Researcher: What surface does this minibinder cover on its target, a lipocalin/cytosolic fatty-acid binding domain-containing protein from Campylobacterota?

Target: MKFLFLTIFFSSSIFANTLVDIKKFSGLWYEIARIENSFQTSCVASSVEYKLQENNTYDVYNRCFENELNGKLIEYNGFAKLENNQLFMRYFFIFRASYKIEYLNDYKTAVVSNDDYSNLWIMSRTPNIDKNELKKILDDLKNKMDISKLIFTKLDPKGRYK

Starting binder: SNTLAQLNIMIPFIKDYAAEGNLSEDVAAKMISITKAVRDGDPSAQAKMDALEAEAEAMGDESDEGVDEFDELSEPQQMRRFLKSVRLLRAKL

Modeller: It covers strands and loops rich in aromatic side chains, with arginines nearby, using its first and fourth helices and a loop. All structures and effects on binding here are inferred by computation, not measured.

Researcher: What does P12A do? In the first helix, binder Pro12 rests against target Ser38.

Modeller: It ranks far higher and becomes the working design. Ala12 touches target Ser38 and Phe39, binder Gln6 gains a hydrogen bond to the target's Glu75 backbone, and binder Met10 reaches target Phe95. Proline disrupts helical hydrogen bonding, so alanine probably lets the helix sit better.

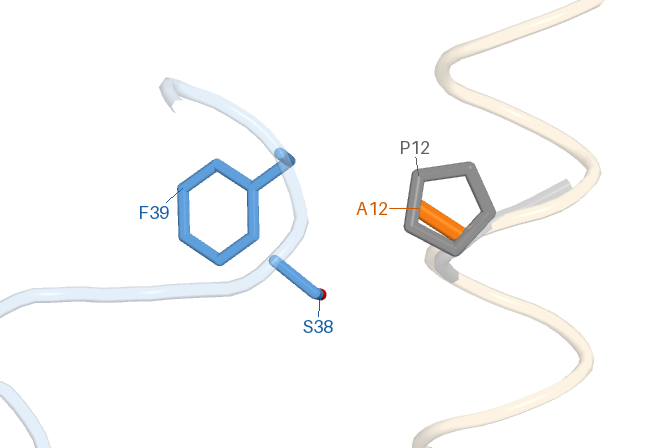
P12A beside target Ser38 and Phe39, with the old side chain gray, the new one orange and target residues blue. These views use one predicted model apiece and draw its polar contacts as dashes; the discussion ignores those that don't recur across predictions.

Researcher: And E25P? Binder Glu25, in the second helix, has no stable contact with the target.

Modeller: The ranking is about level, so Glu25 stays. Proline makes no lasting contact either, which may explain the tolerance.

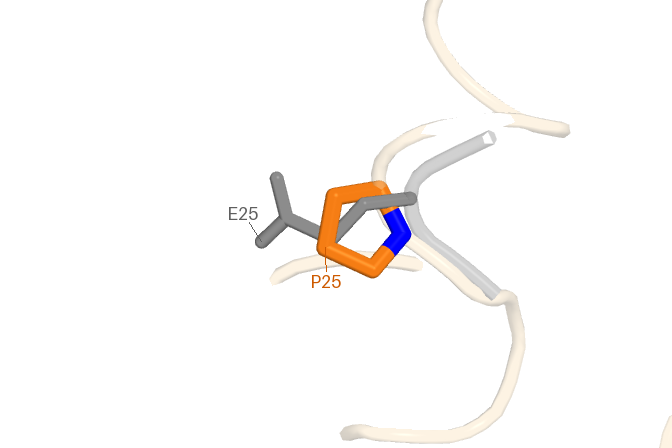
E25P, with no target residue close enough to draw.

Researcher: Binder Ile9, in the first helix, lies against target Tyr76 and Phe92. What about I9F?

Modeller: It is strongly disfavored by the calculation and is dropped. The ring keeps both partners and adds target Phe39, but binder Gln6 and Phe13 lose target Tyr76, and binder Asp16 loses its hydrogen bond to target Ser38. The extra bulk seems to displace its neighbors.

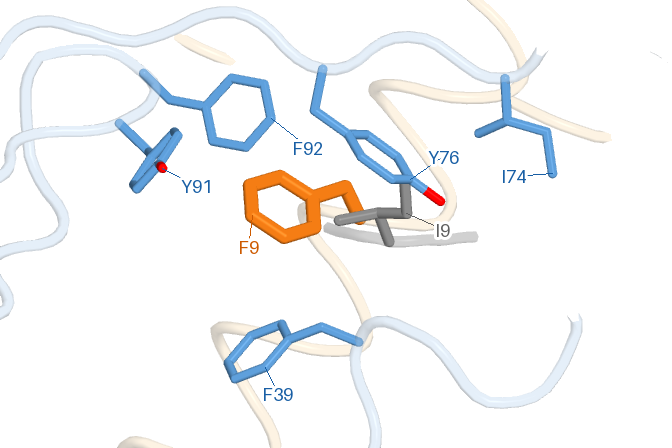
I9F among target Phe39, Ile74, Tyr76, Tyr91 and Phe92.

Researcher: In the binder's loop, Glu69 forms a salt bridge with target Arg96. How does E69D fare?

Modeller: About the same, so Glu69 remains. Aspartate preserves the bridge, suggesting that either acid can reach.

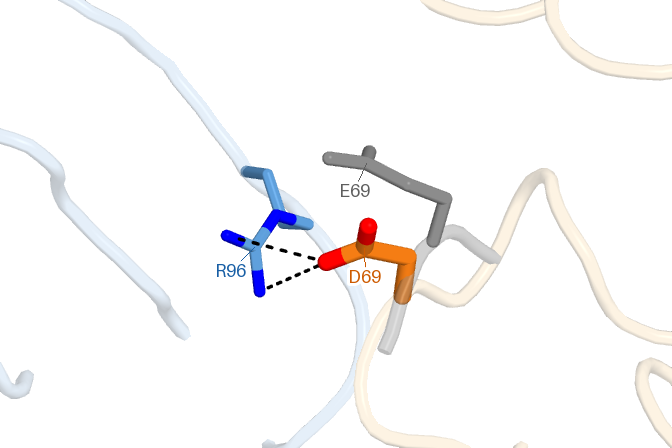
E69D beside target Arg96.

Researcher: And N2Y, early in the first helix? Binder Asn2 touches target Glu75 and hydrogen-bonds to its backbone.

Modeller: That variant ranks far lower and is set aside. Tyrosine still touches that glutamate but loses the hydrogen bond, and binder Phe13 leaves target Tyr76. The short amide probably anchors this end of the helix to the strand.

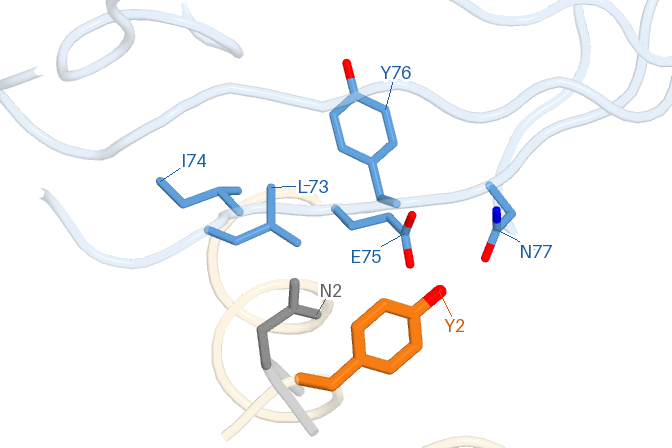
N2Y alongside target residues Leu73 to Asn77.

Researcher: In the fourth helix, binder Leu88 meets target Phe93. What happens with L88W?

Modeller: It is favored by the calculation and joins the working design. Trp88 meets the same phenylalanine, plausibly offering it a broader surface. Binder Arg81 also ceases to sit near the like-charged target Arg90. Binder Phe13 loses target Tyr76 here too, so that loss alone is unlikely to explain the earlier setbacks.

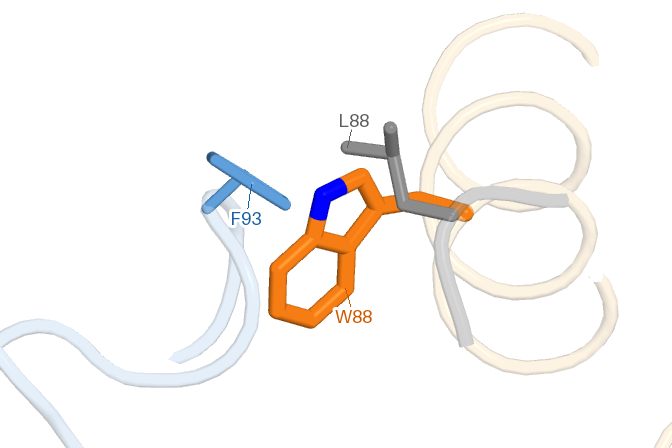
L88W beside target Phe93.

Researcher: What about S85A in that helix? Binder Ser85 hydrogen-bonds to the backbone of target Phe92.

Modeller: The ranking hardly moves, and Ser85 stays. Alanine loses the bond and only grazes target Phe92, Phe93 and Ile94, so this bond appears dispensable.

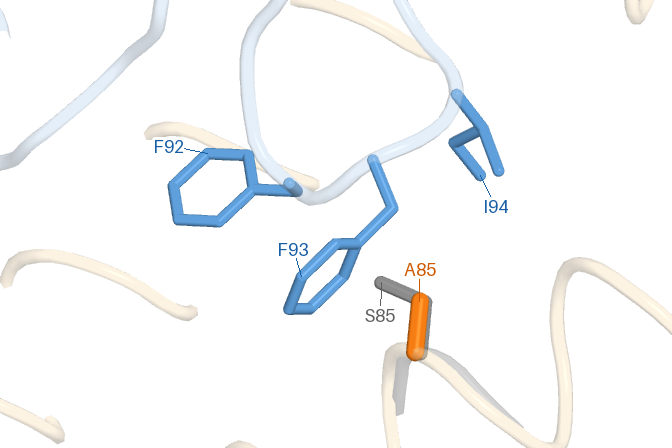
S85A near target Phe92, Phe93 and Ile94.

Researcher: Binder Met10, in the first helix, nestles against target Phe92 and Phe95. How does M10L compare?

Modeller: It ranks far lower, so methionine is retained. Leucine touches both rings. Binder Phe13 regains target Tyr76, while target Arg96 gains a backbone hydrogen bond with binder Asp68 and loses packing with binder Glu69. These contacts do not clearly explain the drop, though flexible methionine may fit the rings better than branched leucine.

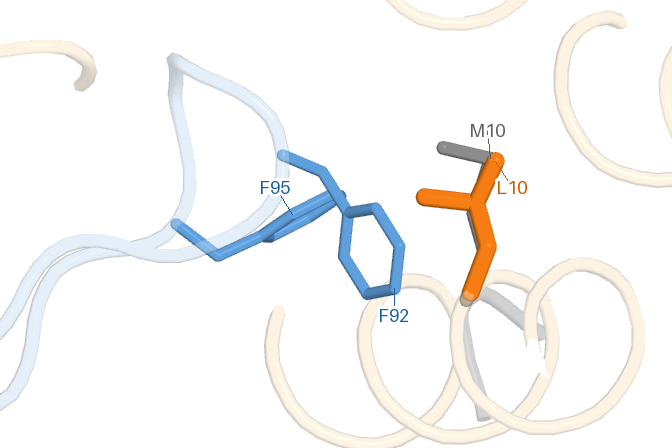
M10L beside target Phe92 and Phe95.

Researcher: What does E25P do now that the binder carries Trp88? Its Glu25 still lacks a steady target partner.

Modeller: Again the result is essentially unchanged, and the mutation is left out. Proline remains off the interface.

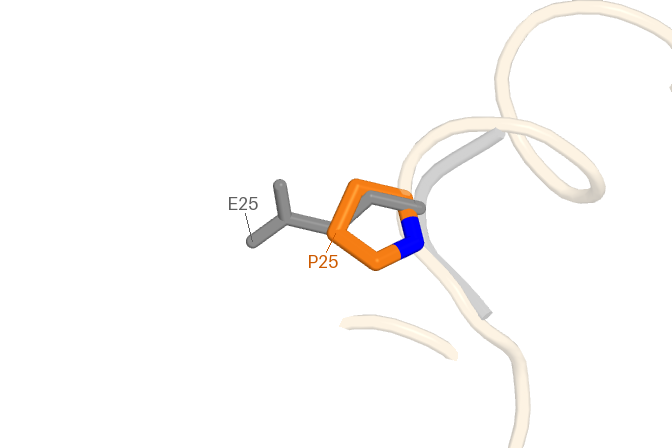
E25P, with no target residue within drawing range.

Researcher: And A54D? Binder Ala54, in the third helix, makes no persistent target contact.

Modeller: It ranks about equally and is not adopted. Aspartate finds no partner either, so its charge presumably matters little there.

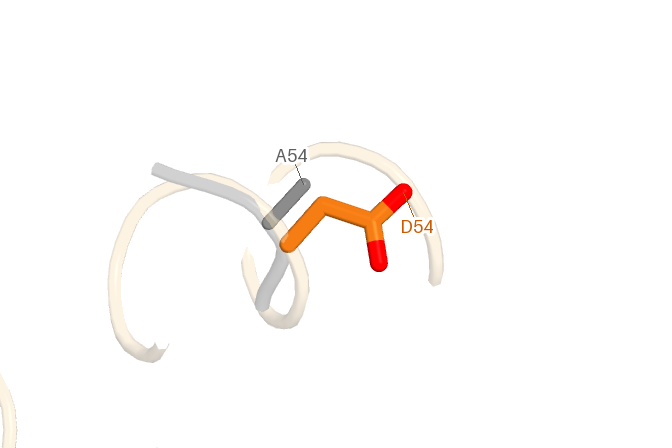
A54D, with no target residue near enough to show.

Researcher: What if binder Ile9, against target Tyr76 and Phe92, takes the mutation I9T?

Modeller: The calculation strongly disfavors it, and Ile9 stays. Threonine touches both rings, but binder Gln6 loses its hydrogen bond to the target's Glu75 backbone. Taken with I9F, this suggests a need for a medium-sized hydrophobic side chain, with threonine too small or polar and phenylalanine too large.

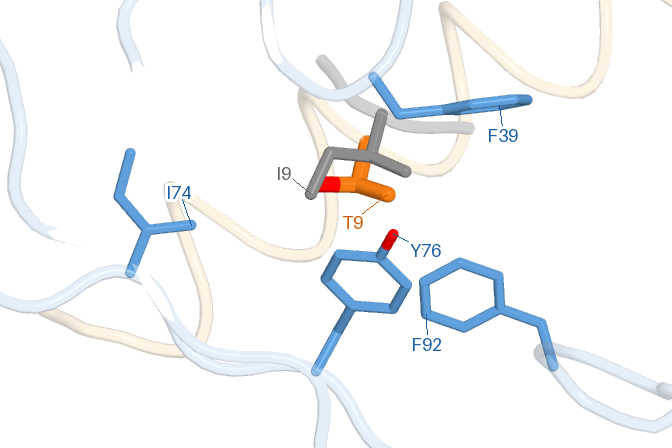
I9T among target Phe39, Ile74, Tyr76 and Phe92.

Researcher: The binder's own Glu75, in the fourth helix, has no steady contact with the target. What does E75N do?

Modeller: It ranks higher and is carried forward. Asn75 makes no stable contact either, but the preceding binder loop rearranges. Its Glu69 gives up target Arg96 for a backbone hydrogen bond with target Arg90, and its Phe70 moves from target Ile94 to target Phe79. Binder Phe13 also regains target Tyr76. The benefit looks indirect, perhaps coming through the loop's placement.

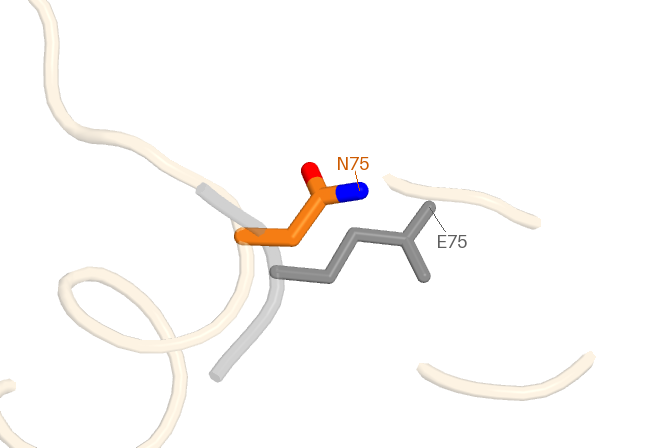
E75N, with the old binder laid onto the new pose and no target residue close enough to draw.

Researcher: Binder Phe70 now covers target Phe79, Ala80, Lys81, Phe88, Met89 and Arg90. How does F70V fare?

Modeller: It comes out about even, leaving the working design as it is. Valine keeps only target Phe79 and Phe88 but adds a backbone hydrogen bond with target Arg96, which may offset the lost packing.

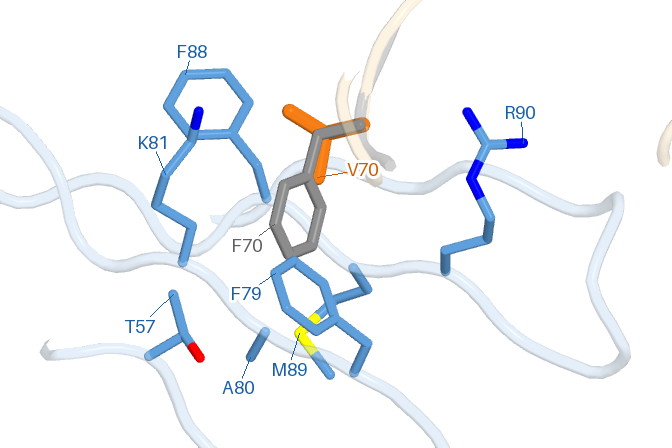
F70V near target Thr57, Phe79 to Lys81, and Phe88 to Arg90.

Researcher: And F70Y, replacing the same ring on that patch?

Modeller: There is little difference, so binder Phe70 remains. Tyrosine keeps the patch except target Phe79, while binder Leu73 loses target Arg90 and binder Gln78 loses target Ile94. The loop apparently accommodates several shapes.

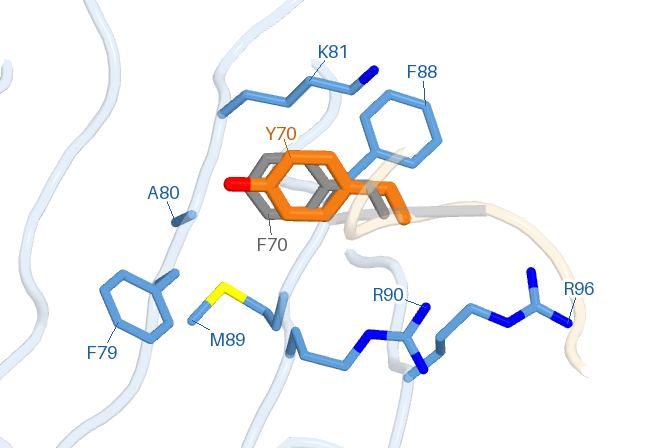
F70Y near target Phe79 to Lys81, Phe88 to Arg90, and Arg96.

Researcher: Binder Arg81, in the fourth helix, now lies near target Arg90, leans on target Phe93 and hydrogen-bonds to that phenylalanine's backbone. What about R81I?

Modeller: It ranks far lower and is discarded. Isoleucine loses those contacts and merely brushes target Ile94, which binder Phe70 and Phe82 now touch. Binder Glu69 returns from target Arg90 to target Arg96, and binder Phe70 leaves target Phe79 and Ala80. Arginine's reach and hydrogen bond probably outweigh any charge repulsion and may help position the loop.

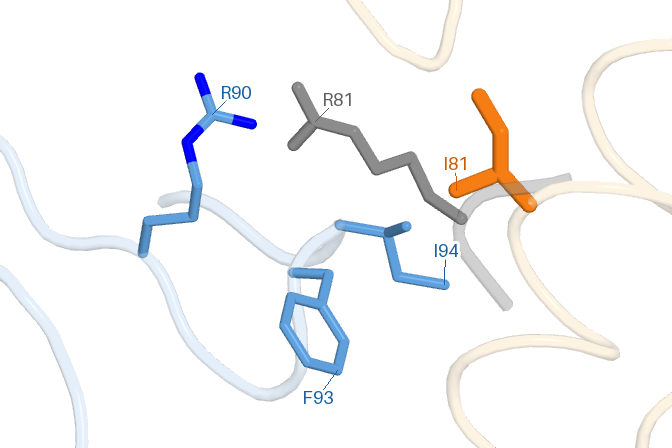
R81I near target Arg90, Phe93 and Ile94.

Researcher: A turn along, binder Lys84 also touches target Phe93. What does K84R do?

Modeller: The calculation shows no real preference, so Lys84 stays. Arginine keeps that contact while binder Trp88 loses it, suggesting that they compete for the ring.

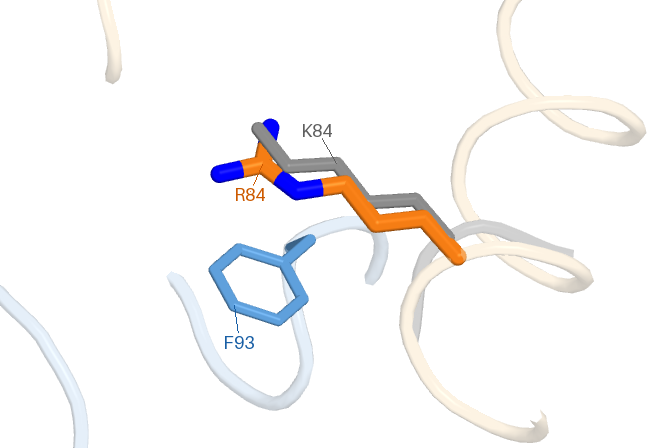
K84R beside target Phe93.

Researcher: And L73F? In the loop, binder Leu73 rests on target Arg90 and Ile94.

Modeller: It ranks much the same and is not kept. Phenylalanine retains only target Arg90, and binder Met10, Phe70 and Gln78 lose target Phe92, Met89 and Ile94, respectively. The contacts do not explain why these losses cost so little.

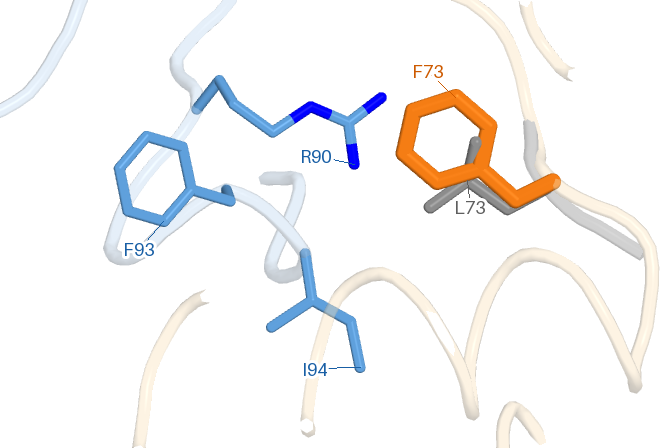
L73F near target Arg90, Phe93 and Ile94.

Researcher: Which design is best overall?

Modeller: The one carrying P12A/E75N/L88W, which ranks far higher than the start and has a confidently predicted interface.

Its sequence: SNTLAQLNIMIAFIKDYAAEGNLSEDVAAKMISITKAVRDGDPSAQAKMDALEAEAEAMGDESDEGVDEFDELSNPQQMRRFLKSVRWLRAKL

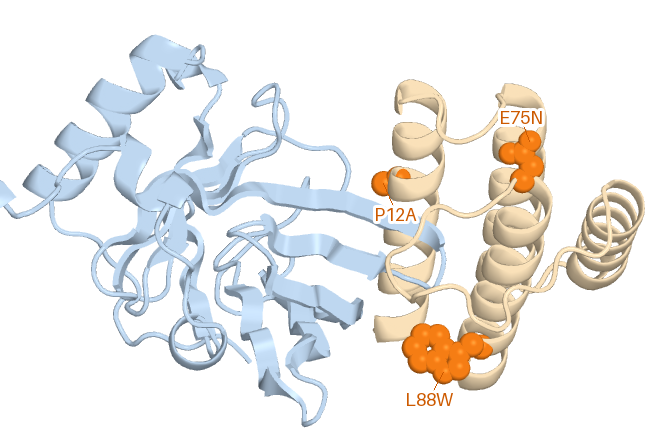
The final complex, with the target pale blue, the binder pale orange and the P12A/E75N/L88W side chains as orange spheres.

Researcher: So what does this target want from a binder?

Modeller: The predictions favor a first helix fitted closely to target Phe39, Tyr76, Phe92 and Phe95. On the binder, that means small, helix-friendly Ala12, hydrophobic Ile9, flexible Met10, and Asn2 bonding to the target's backbone. Binder Phe13 touches all those rings, though no variant probes it.

Around target Phe93, they favor a broad aromatic at binder position 88 and a long hydrogen-bond donor at 81. Asparagine is preferred to glutamate at binder position 75, apparently for its effect on the loop. Binder positions 25, 54, 69, 70, 73, 84 and 85 tolerate the mutations tried without clear gain. The binder choices they disfavor are proline at 12, tyrosine at 2, a bulky or small polar residue at 9, leucine at 10 and isoleucine at 81.